Nanobody design against DnaJ heat shock protein family member C7

The target is DnaJ heat shock protein family (Hsp40) member C7, a co-chaperone, here from a bony vertebrate and possibly represented by a single domain. The site is a mostly helical surface with a few loop residues, in the C-terminal part of the sequence shown.

Target sequence: MAATAECDVVMAATEPELLEDEEAKREAESFKEQGNAYYAKKDYNEAYNYYTKAIDMCPKNASYYGNRAATLMMLGRFREALGDAQQSVRLDDSFVRGHLREGKCHLSLGNAMAACRSFQRALELDHKNAQAQQEIGSQCQKYTSLESAHLVWMRPWSQ

Starting nanobody: QVQLQESGGGLVQAGGSLRLSCAASGTGVWIAVMGWYRQAPGKEREFVAAINLGGKTEYADSVKGRFTISRDNAKNTVYLQMNSLKPEDTAVYYCAVLALNPRTGRQEGYWGQGTQVTVSS

The two are predicted to dock like this:
């Protein structure tokens, strides 16, 4: 399989076509960097536009969708943010930040069980991830309660 | 559904250390809480330690400061590091797991087969 997401794997036949893929990759990264700059200035509408340009150039890059999801979260466009977060983890299931962003999107939409599934996946990928640990501890307590575990573990043997 | 593989028991002199492991496997469930109970001959099964998915822990008073529970969420494996072992720690140690079906919300408990820990004086 060729190296870059959608910049990309439609088999470059020769070295010139590989160089063109690298130029598309560089342009996409430049758009992402401009998006980052606008994001840092809290101009989320422009950040969204530039991350969209990066995606248009390289539509199989998981991190670009992750960045646009974070931007959409700041704009309060939570359903769109969820779609982008989900796309990021479809493209790269090992993308820990993508799972964390999906979980936060689910929380913003009131889907607590779905959020906890996403945070659990992040912990499976990165056991020491502090954000995932914090979110599970604060948001998922009814699903991970130590008290509930004791009740279940002792239930079959009550006399 | 959920299968548990325990290891790490054995014989050790008082003051020594052992590390128990329990790996949980299962499809379609969360391994939400993992822990350890123990049962000495003629005694009832008693709680030792537990840890949830977020890393929150609980210990029985009798083991605080000597035992440490941890988990590796990538492997769904819980560990019990037992230091400063005493003869009264002699027991069969059972892994305990709370699994949650995320589709239905159902919680189910699972127990390991037990591993013997013997602390000689």
């Amino acid at each position: 399989m060729a190296a870059t997401a959608e910049c990309d794997v439609v088999m470059a036949a020769t070295e010139p076509e590989l160089l063109e893929d690298e130029e598309a990759k560089r342009e996409a990264e430049s758009f992402k960097e401009q998006g980052n700059a606008y994001y840092a200035k809290k101009d989320y509408n422009e950040a969204y536009n530039y991350y969209t340009k990066a995606i248009d150039m390289c539509p199989k890059n998981a991190s670009y969708y992750g960045n646009r999801a974070a931007t959409l979260m700041m704009l309060g466009r939570f359903r769109e943010a969820l779609g982008d977060a989900q796309q990021s983890v479809r493209l790269d299931d090992s993308f820990v930040r993508g799972h964390l962003r999906e979980g936060k999107c689910h929380l913003s939409l009131g889907n607590a069980m779905a959020a906890c599934r996403s945070f659990q996946r992040a912990l499976e990928l990165d056991h020491k991830n502090a954000q995932a640990q914090q979110e599970i501890g604060s948001q998922c307590q009814k699903y991970t309660s130590l008290e509930s575990a004791h009740l279940v573990w002792m239930r079959p043997w009550s006399q | 559904q959920v299968q548990l593989q325990e290891s790490g028991g054995g014989l050790v002199q008082a003051g020594g250390s052992l590390r128990l492991s329990c790996a949980a496997s299962g499809t379609g469930v969360w391994i939400a809480v993992m822990g350890w109970y123990r049962q000495a001959p003629g005694k009832e099964r008693e709680f030792v330690a537990a840890i949830n998915l977020g890393g929150k822990t609980e210990y029985a008073d009798s083991v605080k400061g000597r035992f440490t529970i941890s988990r590796d969420n990538a492997k769904n494996t819980v560990y019990l590091q037992m230091n400063s072992l005493k003869p009264e720690d002699t027991a069969v140690y059972y892994c305990a797991v709370l699994a949650l079906n995320p589709r239905t919300g159902r919680q189910e408990g699972y127990w390991g087969q037990g591993t013997q820990v013997t602390v000689s004086s």

All structures and outcomes here come from computation, and none has been checked by experiment. Numbering runs sequentially along each chain and follows no antibody scheme. Mutations are always in the binder, and the residues they touch belong to the target.

Round 1. Ala96Val + Leu98Phe changes CDR3 in the starting design, which has no reliable pose from which to read contacts. The pair comes out ahead in the prediction and becomes the running best. Val96 rests on target Trp153, while Phe98 lies against Ser148, Ala149, Val152 and Trp153. Larger hydrophobic side chains probably anchor the loop on this largely nonpolar helix face, though neither mutation is tested alone.

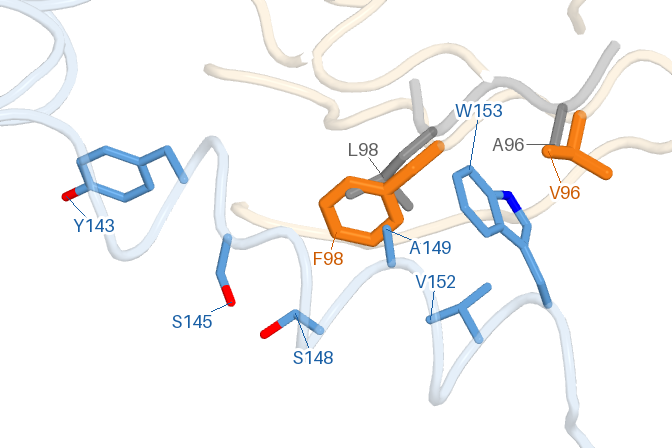
Leu98Phe and Ala96Val near target Ser148, Ala149, Val152 and Trp153, with old side chains gray, new ones orange and target residues blue. Here and below, any dashes link polar atoms that lie close in one sampled model; the text counts only contacts that most of the models share.

Round 2. Ala32Phe + Glu108Val replaces a CDR1 alanine touching target Thr144 and a CDR3 glutamate grazing Val152. The prediction is essentially unchanged, and the running best stays. Phe32 reaches Cys116 and Tyr143 as well, but binder Trp30 loses those same partners and binder Asn52 loses its hydrogen bond to the Thr144 backbone. Gains and losses appear to cancel.

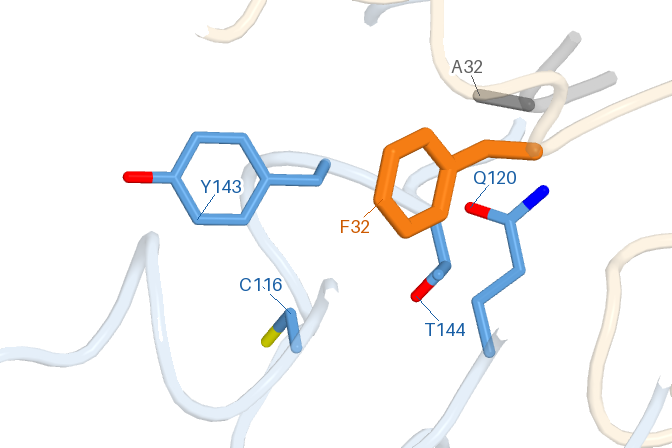
Ala32Phe beside target Cys116, Gln120, Tyr143 and Thr144.

Round 3. Gly54Asp + Val97Phe + Gly109Pro alters a CDR2 glycine near target Gln133 and Ile136, a CDR3 valine whose backbone hydrogen-bonds to Trp153, and a CDR3 glycine skimming Val152 and Trp153. The variant is predicted to bind worse and is dropped. It cannot be placed reliably on the target, so contacts offer no explanation; proline or the bulky ring might distort CDR3.

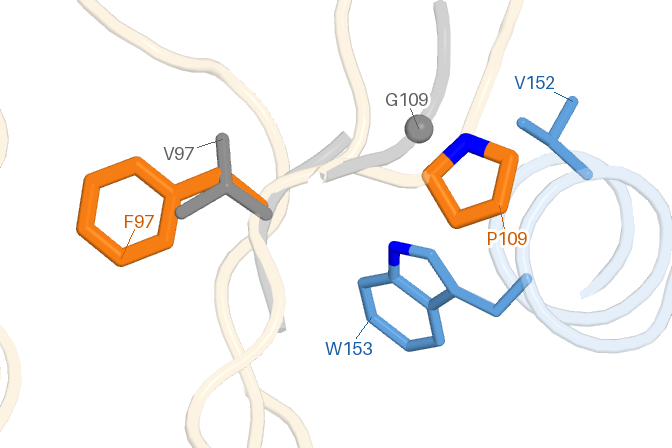
Gly109Pro and Val97Phe, overlaid on the earlier design's pose, with target Val152 and Trp153.

Round 4. Arg103Val + Tyr110Asn changes two CDR3 residues, the first without a consistent partner and the second just reaching target Trp153. The predicted effect is neutral, and neither is kept. Neither new side chain holds a contact, suggesting that both positions are peripheral, although binder Arg45 now meets target Trp157.

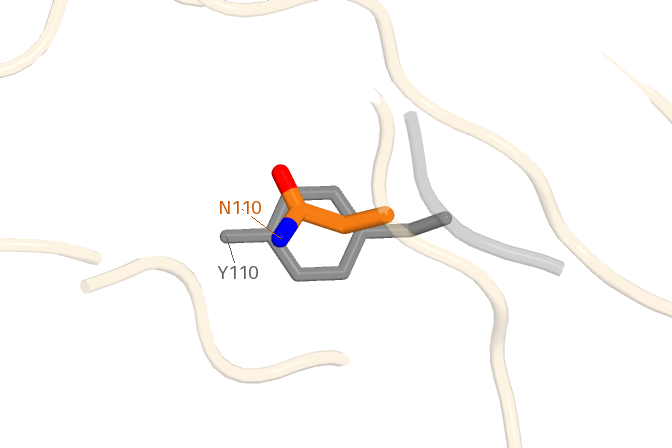
Tyr110Asn, with no target residue near enough to draw.

Round 5. Ala32Ser + Gly54Val + Leu100Thr spans all three CDRs: Ala32 touches target Thr144, Gly54 brushes Gln133 and Ile136, and Leu100 lies on Tyr143. The predicted effect is positive, making this the running best. Ser32 adds a hydrogen bond to the Tyr143 backbone, Val54 settles against Gln133 and Ile136, and Thr100 touches Met113 as well as Tyr143. Binder Gln107 also gains a bond to the backbone of target Lys142. Pairing with exposed backbone plausibly helps, but the three mutations share the credit.

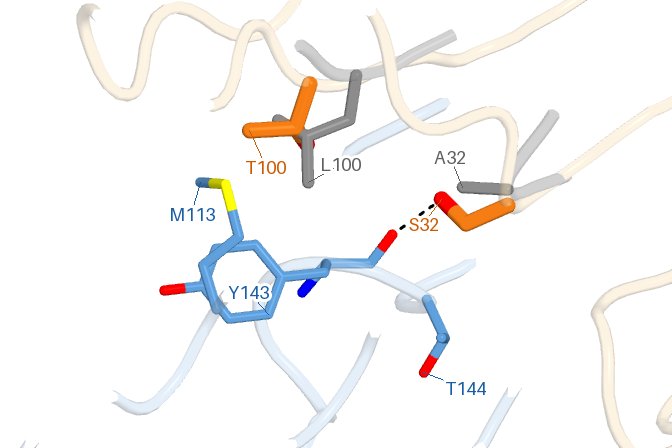
Ala32Ser and Leu100Thr with target Met113, Tyr143 and Thr144.

Round 6. Ile51Lys + Gly109Asp puts charges at a CDR2 position grazing target Leu146 and a CDR3 position grazing Val152 and Trp153. It comes out behind in the prediction and is set aside. Asp109 presses on Val152, while binder Tyr37 loses its hydrogen bond to target His150. Charge may be poorly tolerated beside these nonpolar residues.

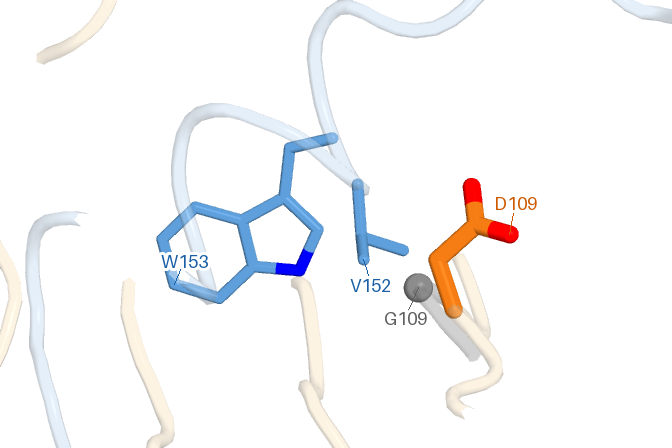
Gly109Asp next to target Val152 and Trp153.

Round 7. Trp30Met + Pro102Met replaces a CDR1 tryptophan that contacts target Cys116, Arg117 and Tyr143 and hydrogen-bonds to Gln120, plus a CDR3 proline at the fringe of Met113 and Arg117. The pair is predicted to bind far better and becomes the running best. Met30 gives up Gln120 but keeps the other partners, and Met102 now lies firmly against Met113 and Arg117. Flexible nonpolar chains may fit this helix better than rigid rings, though their separate contributions are unknown.

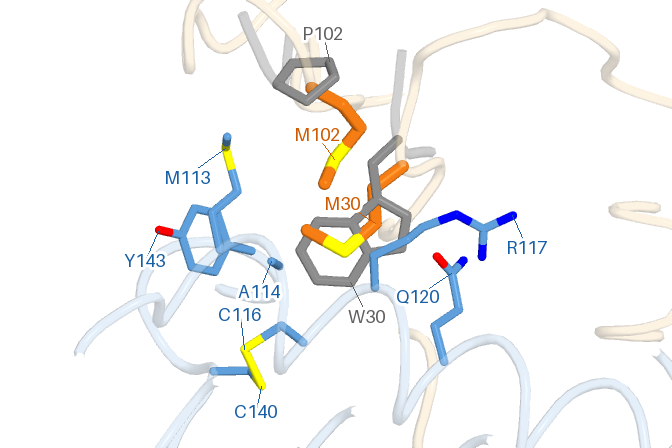
Trp30Met and Pro102Met among target Met113, Cys116, Arg117, Gln120 and Tyr143.

Round 8. Met30Leu + Val97Trp + Gln107Ala changes the methionine on target Cys116, Arg117 and Tyr143, the valine bonded to Trp153, and the CDR3 glutamine bonded to the Lys142 backbone. The predicted effect is strongly negative, so the running best stands. Leu30 keeps its partners and adds Gln120, and Trp97 retains the backbone bond, but Ala107 loses the link to Lys142. That loss, or the bulk at 97, could be responsible.

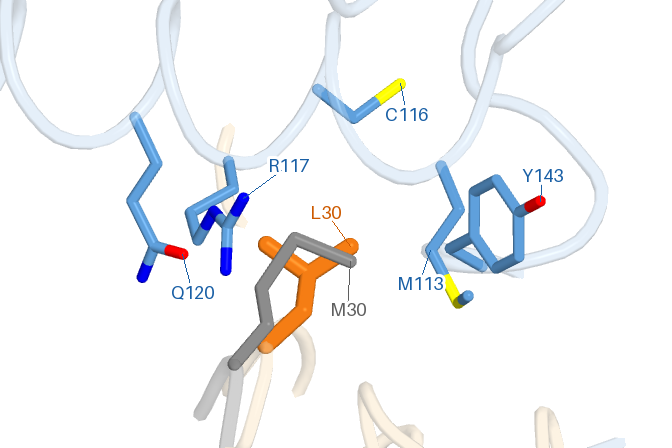
Met30Leu with target Cys116, Arg117, Gln120 and Tyr143.

Round 9. Met34Tyr + Asn52Thr + Met102Leu alters a CDR1 residue skimming target Trp153, the CDR2 asparagine bonded to the Thr144 backbone, and the methionine on Met113 and Arg117. The variant falls far behind in the prediction and is discarded. Tyr34 remains marginal, Thr52 trades Thr144 for Leu146, and Leu102 keeps only Arg117. The branched replacements at 52 and 102 may lack the necessary reach.

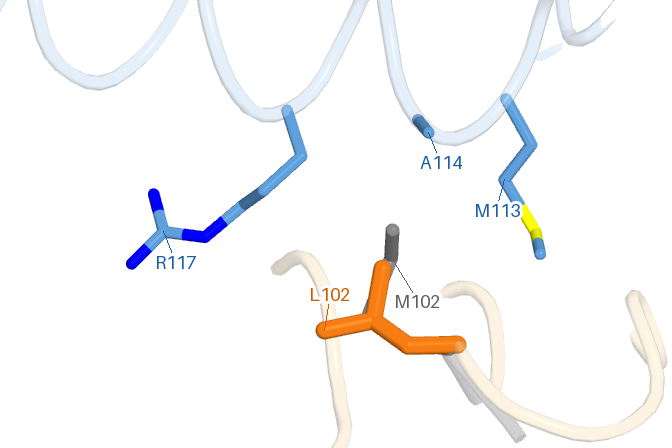
Met102Leu beside target Met113, Ala114 and Arg117.

Round 10. Glu58Asp + Met102Gly + Gln107Phe changes a CDR2 glutamate hydrogen-bonded to target His150, along with the binder's contacts to Met113 and Arg117 at 102 and Lys142 at 107. Predicted binding is much worse, and nothing carries forward. Asp58 preserves its bond, Gly102 loses steady contact, and Phe107 exchanges its bond for packing against Met113 and Tyr143. The ring apparently cannot make up for the CDR3 losses, and binder Tyr37 also releases His150.

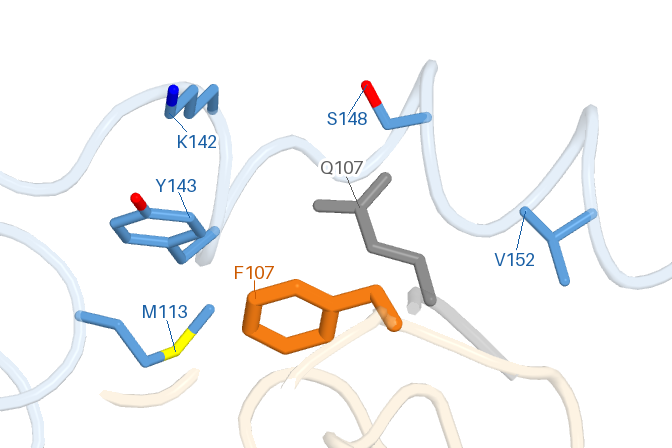
Gln107Phe near target Met113, Lys142 and Tyr143.

Round 11. Ile51Leu + Gly105Ile modifies residues in CDR2 and CDR3 that lightly touch target Leu146 and Met113, respectively. The predicted effect is negative, and the pair is dropped. Leu51 still grazes Leu146, and Ile105 has no lasting partner. These small contact changes do not explain the result.

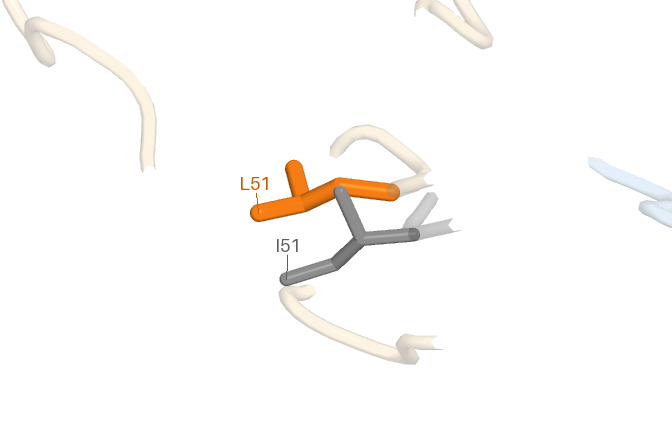
Ile51Leu, with no target residue within drawing distance.

Round 12. Asn52Ser + Glu58Leu replaces the CDR2 side chains that hydrogen-bond to the target's Thr144 backbone and His150. This variant comes out far behind in the prediction and is not kept. Both bonds disappear, leaving Ser52 against Leu146 and Leu58 just reaching it. Serine is probably too short for the first bond, and leucine has no polar group for the second.

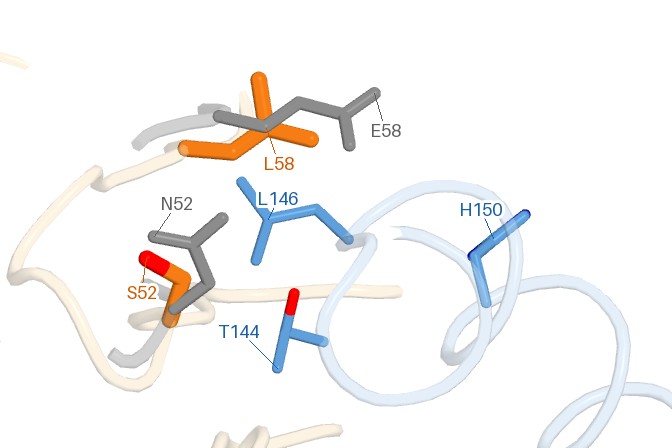
Asn52Ser and Glu58Leu with target Thr144, Leu146 and His150.

Round 13. Ser32Phe + Gly105Arg enlarges the serine that touches target Thr144 and bonds to the Tyr143 backbone, and the glycine near Met113. It is predicted to bind worse, leaving the running best in place. Phe32 contacts Gln120, Tyr143 and Thr144 without the bond, and Arg105 meets Met113. Binder Met30 loses Cys116 and Tyr143, so the ring seems to displace its neighbor as in round 2, now also at the cost of a hydrogen bond.

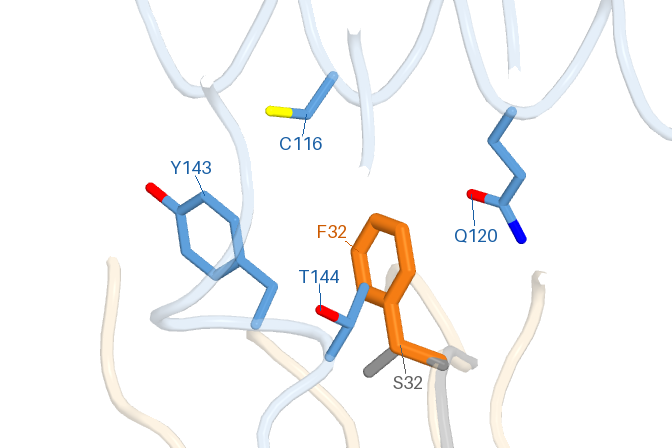
Ser32Phe among target Cys116, Gln120, Tyr143 and Thr144.

Round 14. Ile31Glu + Phe98Leu changes a CDR1 residue whose backbone bonds to target Gln120, and the ring covering Ser148, Ala149, Val152 and Trp153. A large negative effect is predicted, and both are rejected. Glu31 only brushes Gln120, Leu98 loses Ser148, and binder Gln107 shifts its bond from Lys142 to Tyr143. Either a disturbed CDR1 or thinner coverage of the helix could account for this.

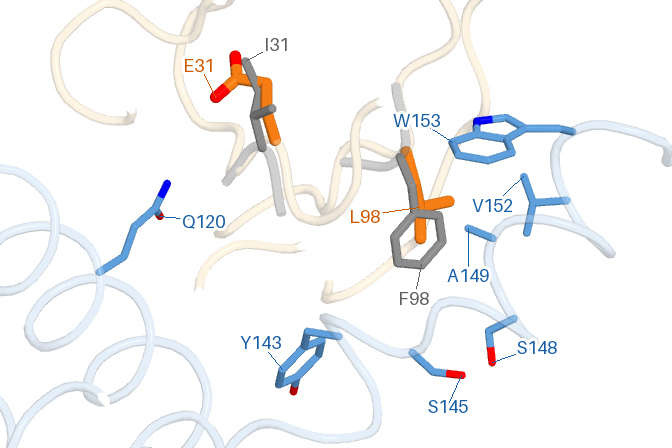
Phe98Leu and Ile31Glu with target Gln120, Ser148, Ala149, Val152 and Trp153.

Round 15. Ile51Leu + Gln107Asp alters the isoleucine near target Leu146 and the glutamine bonded to Lys142. The pair comes out behind in the prediction and is set aside. Leu51 stays marginal, while Asp107 loses the bond and merely skims Val152. Aspartate is shorter and cannot donate a hydrogen bond, a plausible cause, although Ile51Leu also appears in round 11's setback.

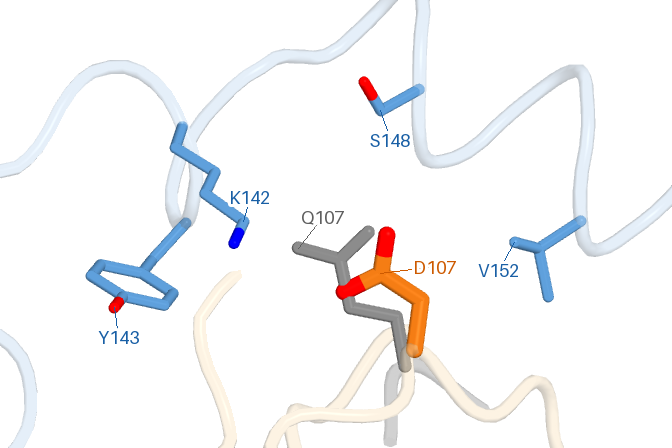
Gln107Asp near target Lys142, Tyr143 and Val152.

Round 16. Val54Ser + Val97Leu replaces the valine on target Gln133 and Ile136 and the valine bonded to Trp153. The prediction is about level, and the running best stays. Ser54 retains only a light touch on Ile136, and Leu97 keeps the backbone bond. Unless the two offset each other, packing at 54 seems to matter little.

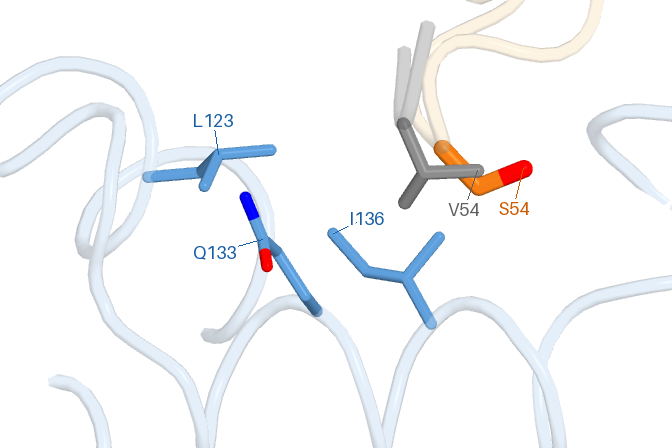
Val54Ser beside target Leu123, Gln133 and Ile136.

Round 17. Ile31Ala + Leu53Phe + Phe98Tyr changes the residue bonded through its backbone to target Gln120, a CDR2 leucine on Gln120 and Thr144, and the ring on the Trp153 helix. The variant is predicted to bind far worse and is discarded. Phe53 and Tyr98 keep their predecessors' partners, but Ala31 loses its bond. Isoleucine may support the shape of CDR1, consistent with round 14, though a cost from either new ring cannot be excluded.

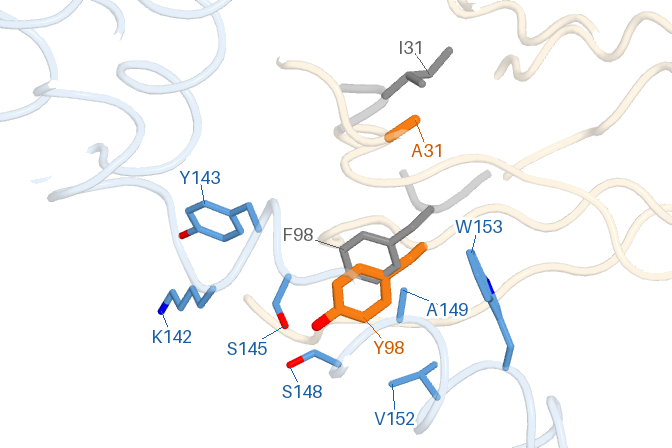
Phe98Tyr and Ile31Ala with target Tyr143, Ser148, Ala149, Val152 and Trp153.

Round 18. Ser32Asp + Asn52Tyr + Val96Ile replaces the side chains bonded to the target backbone at Tyr143 and Thr144, plus the valine on Trp153. The predicted effect is strongly negative, and the variant is dropped. No dependable pose remains to show why; added charge and bulk may disrupt the close fit around Thr144.

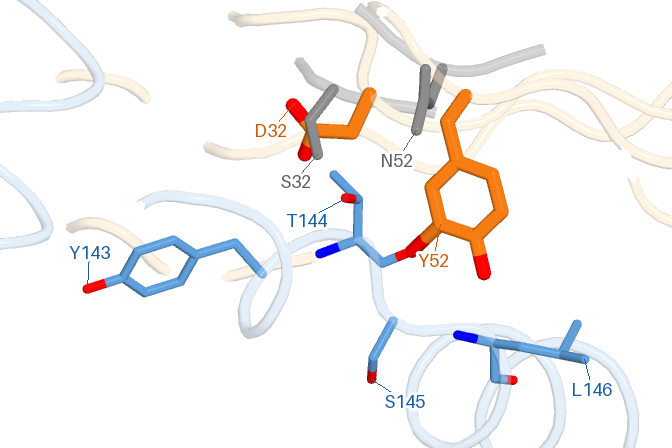
Asn52Tyr and Ser32Asp near target Tyr143, Thr144, Ser145 and Leu146.

The overall best is the design from round 7, carrying Trp30Met + Ala32Ser + Gly54Val + Ala96Val + Leu98Phe + Leu100Thr + Pro102Met. It is predicted to bind far better than the start, with moderate confidence in the modelled interface.

Final nanobody: QVQLQESGGGLVQAGGSLRLSCAASGTGVMISVMGWYRQAPGKEREFVAAINLVGKTEYADSVKGRFTISRDNAKNTVYLQMNSLKPEDTAVYYCVVFATNMRTGRQEGYWGQGTQVTVSS

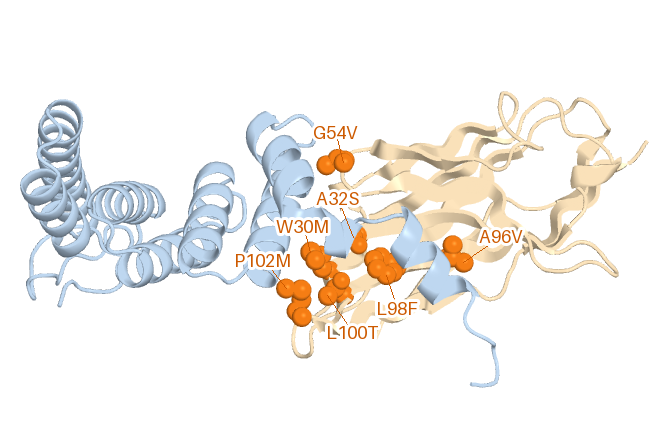
The final complex, with the target pale blue, the binder pale orange and side chains that differ from the start as orange spheres.

The predictions favor a binder that covers two patches with nonpolar side chains and hydrogen-bonds to the backbone between them, though every preference is inferred from combined mutations. Around target Trp153, they favor Val96 and Phe98, supported by binder Val33, Tyr37, Ala50 and Trp111. Around target Met113, Cys116 and Arg117, they favor flexible methionines at binder positions 30 and 102. Polar side chains of suitable length, Ser32, Asn52 and Gln107, engage the target backbone from Lys142 to Thr144, while binder Tyr37 and Glu58 bond to target His150.

The predictions disfavor variants that remove those hydrogen bonds, replace binder Ile31 or Ile51, put an aromatic ring at 97, or substitute the CDR3 glycines at 105 and 109. Binder positions 103, 108 and 110 look more tolerant, as does 54 for a small neutral residue. Extra bulk that adds contacts by displacing a neighbor brings no predicted gain.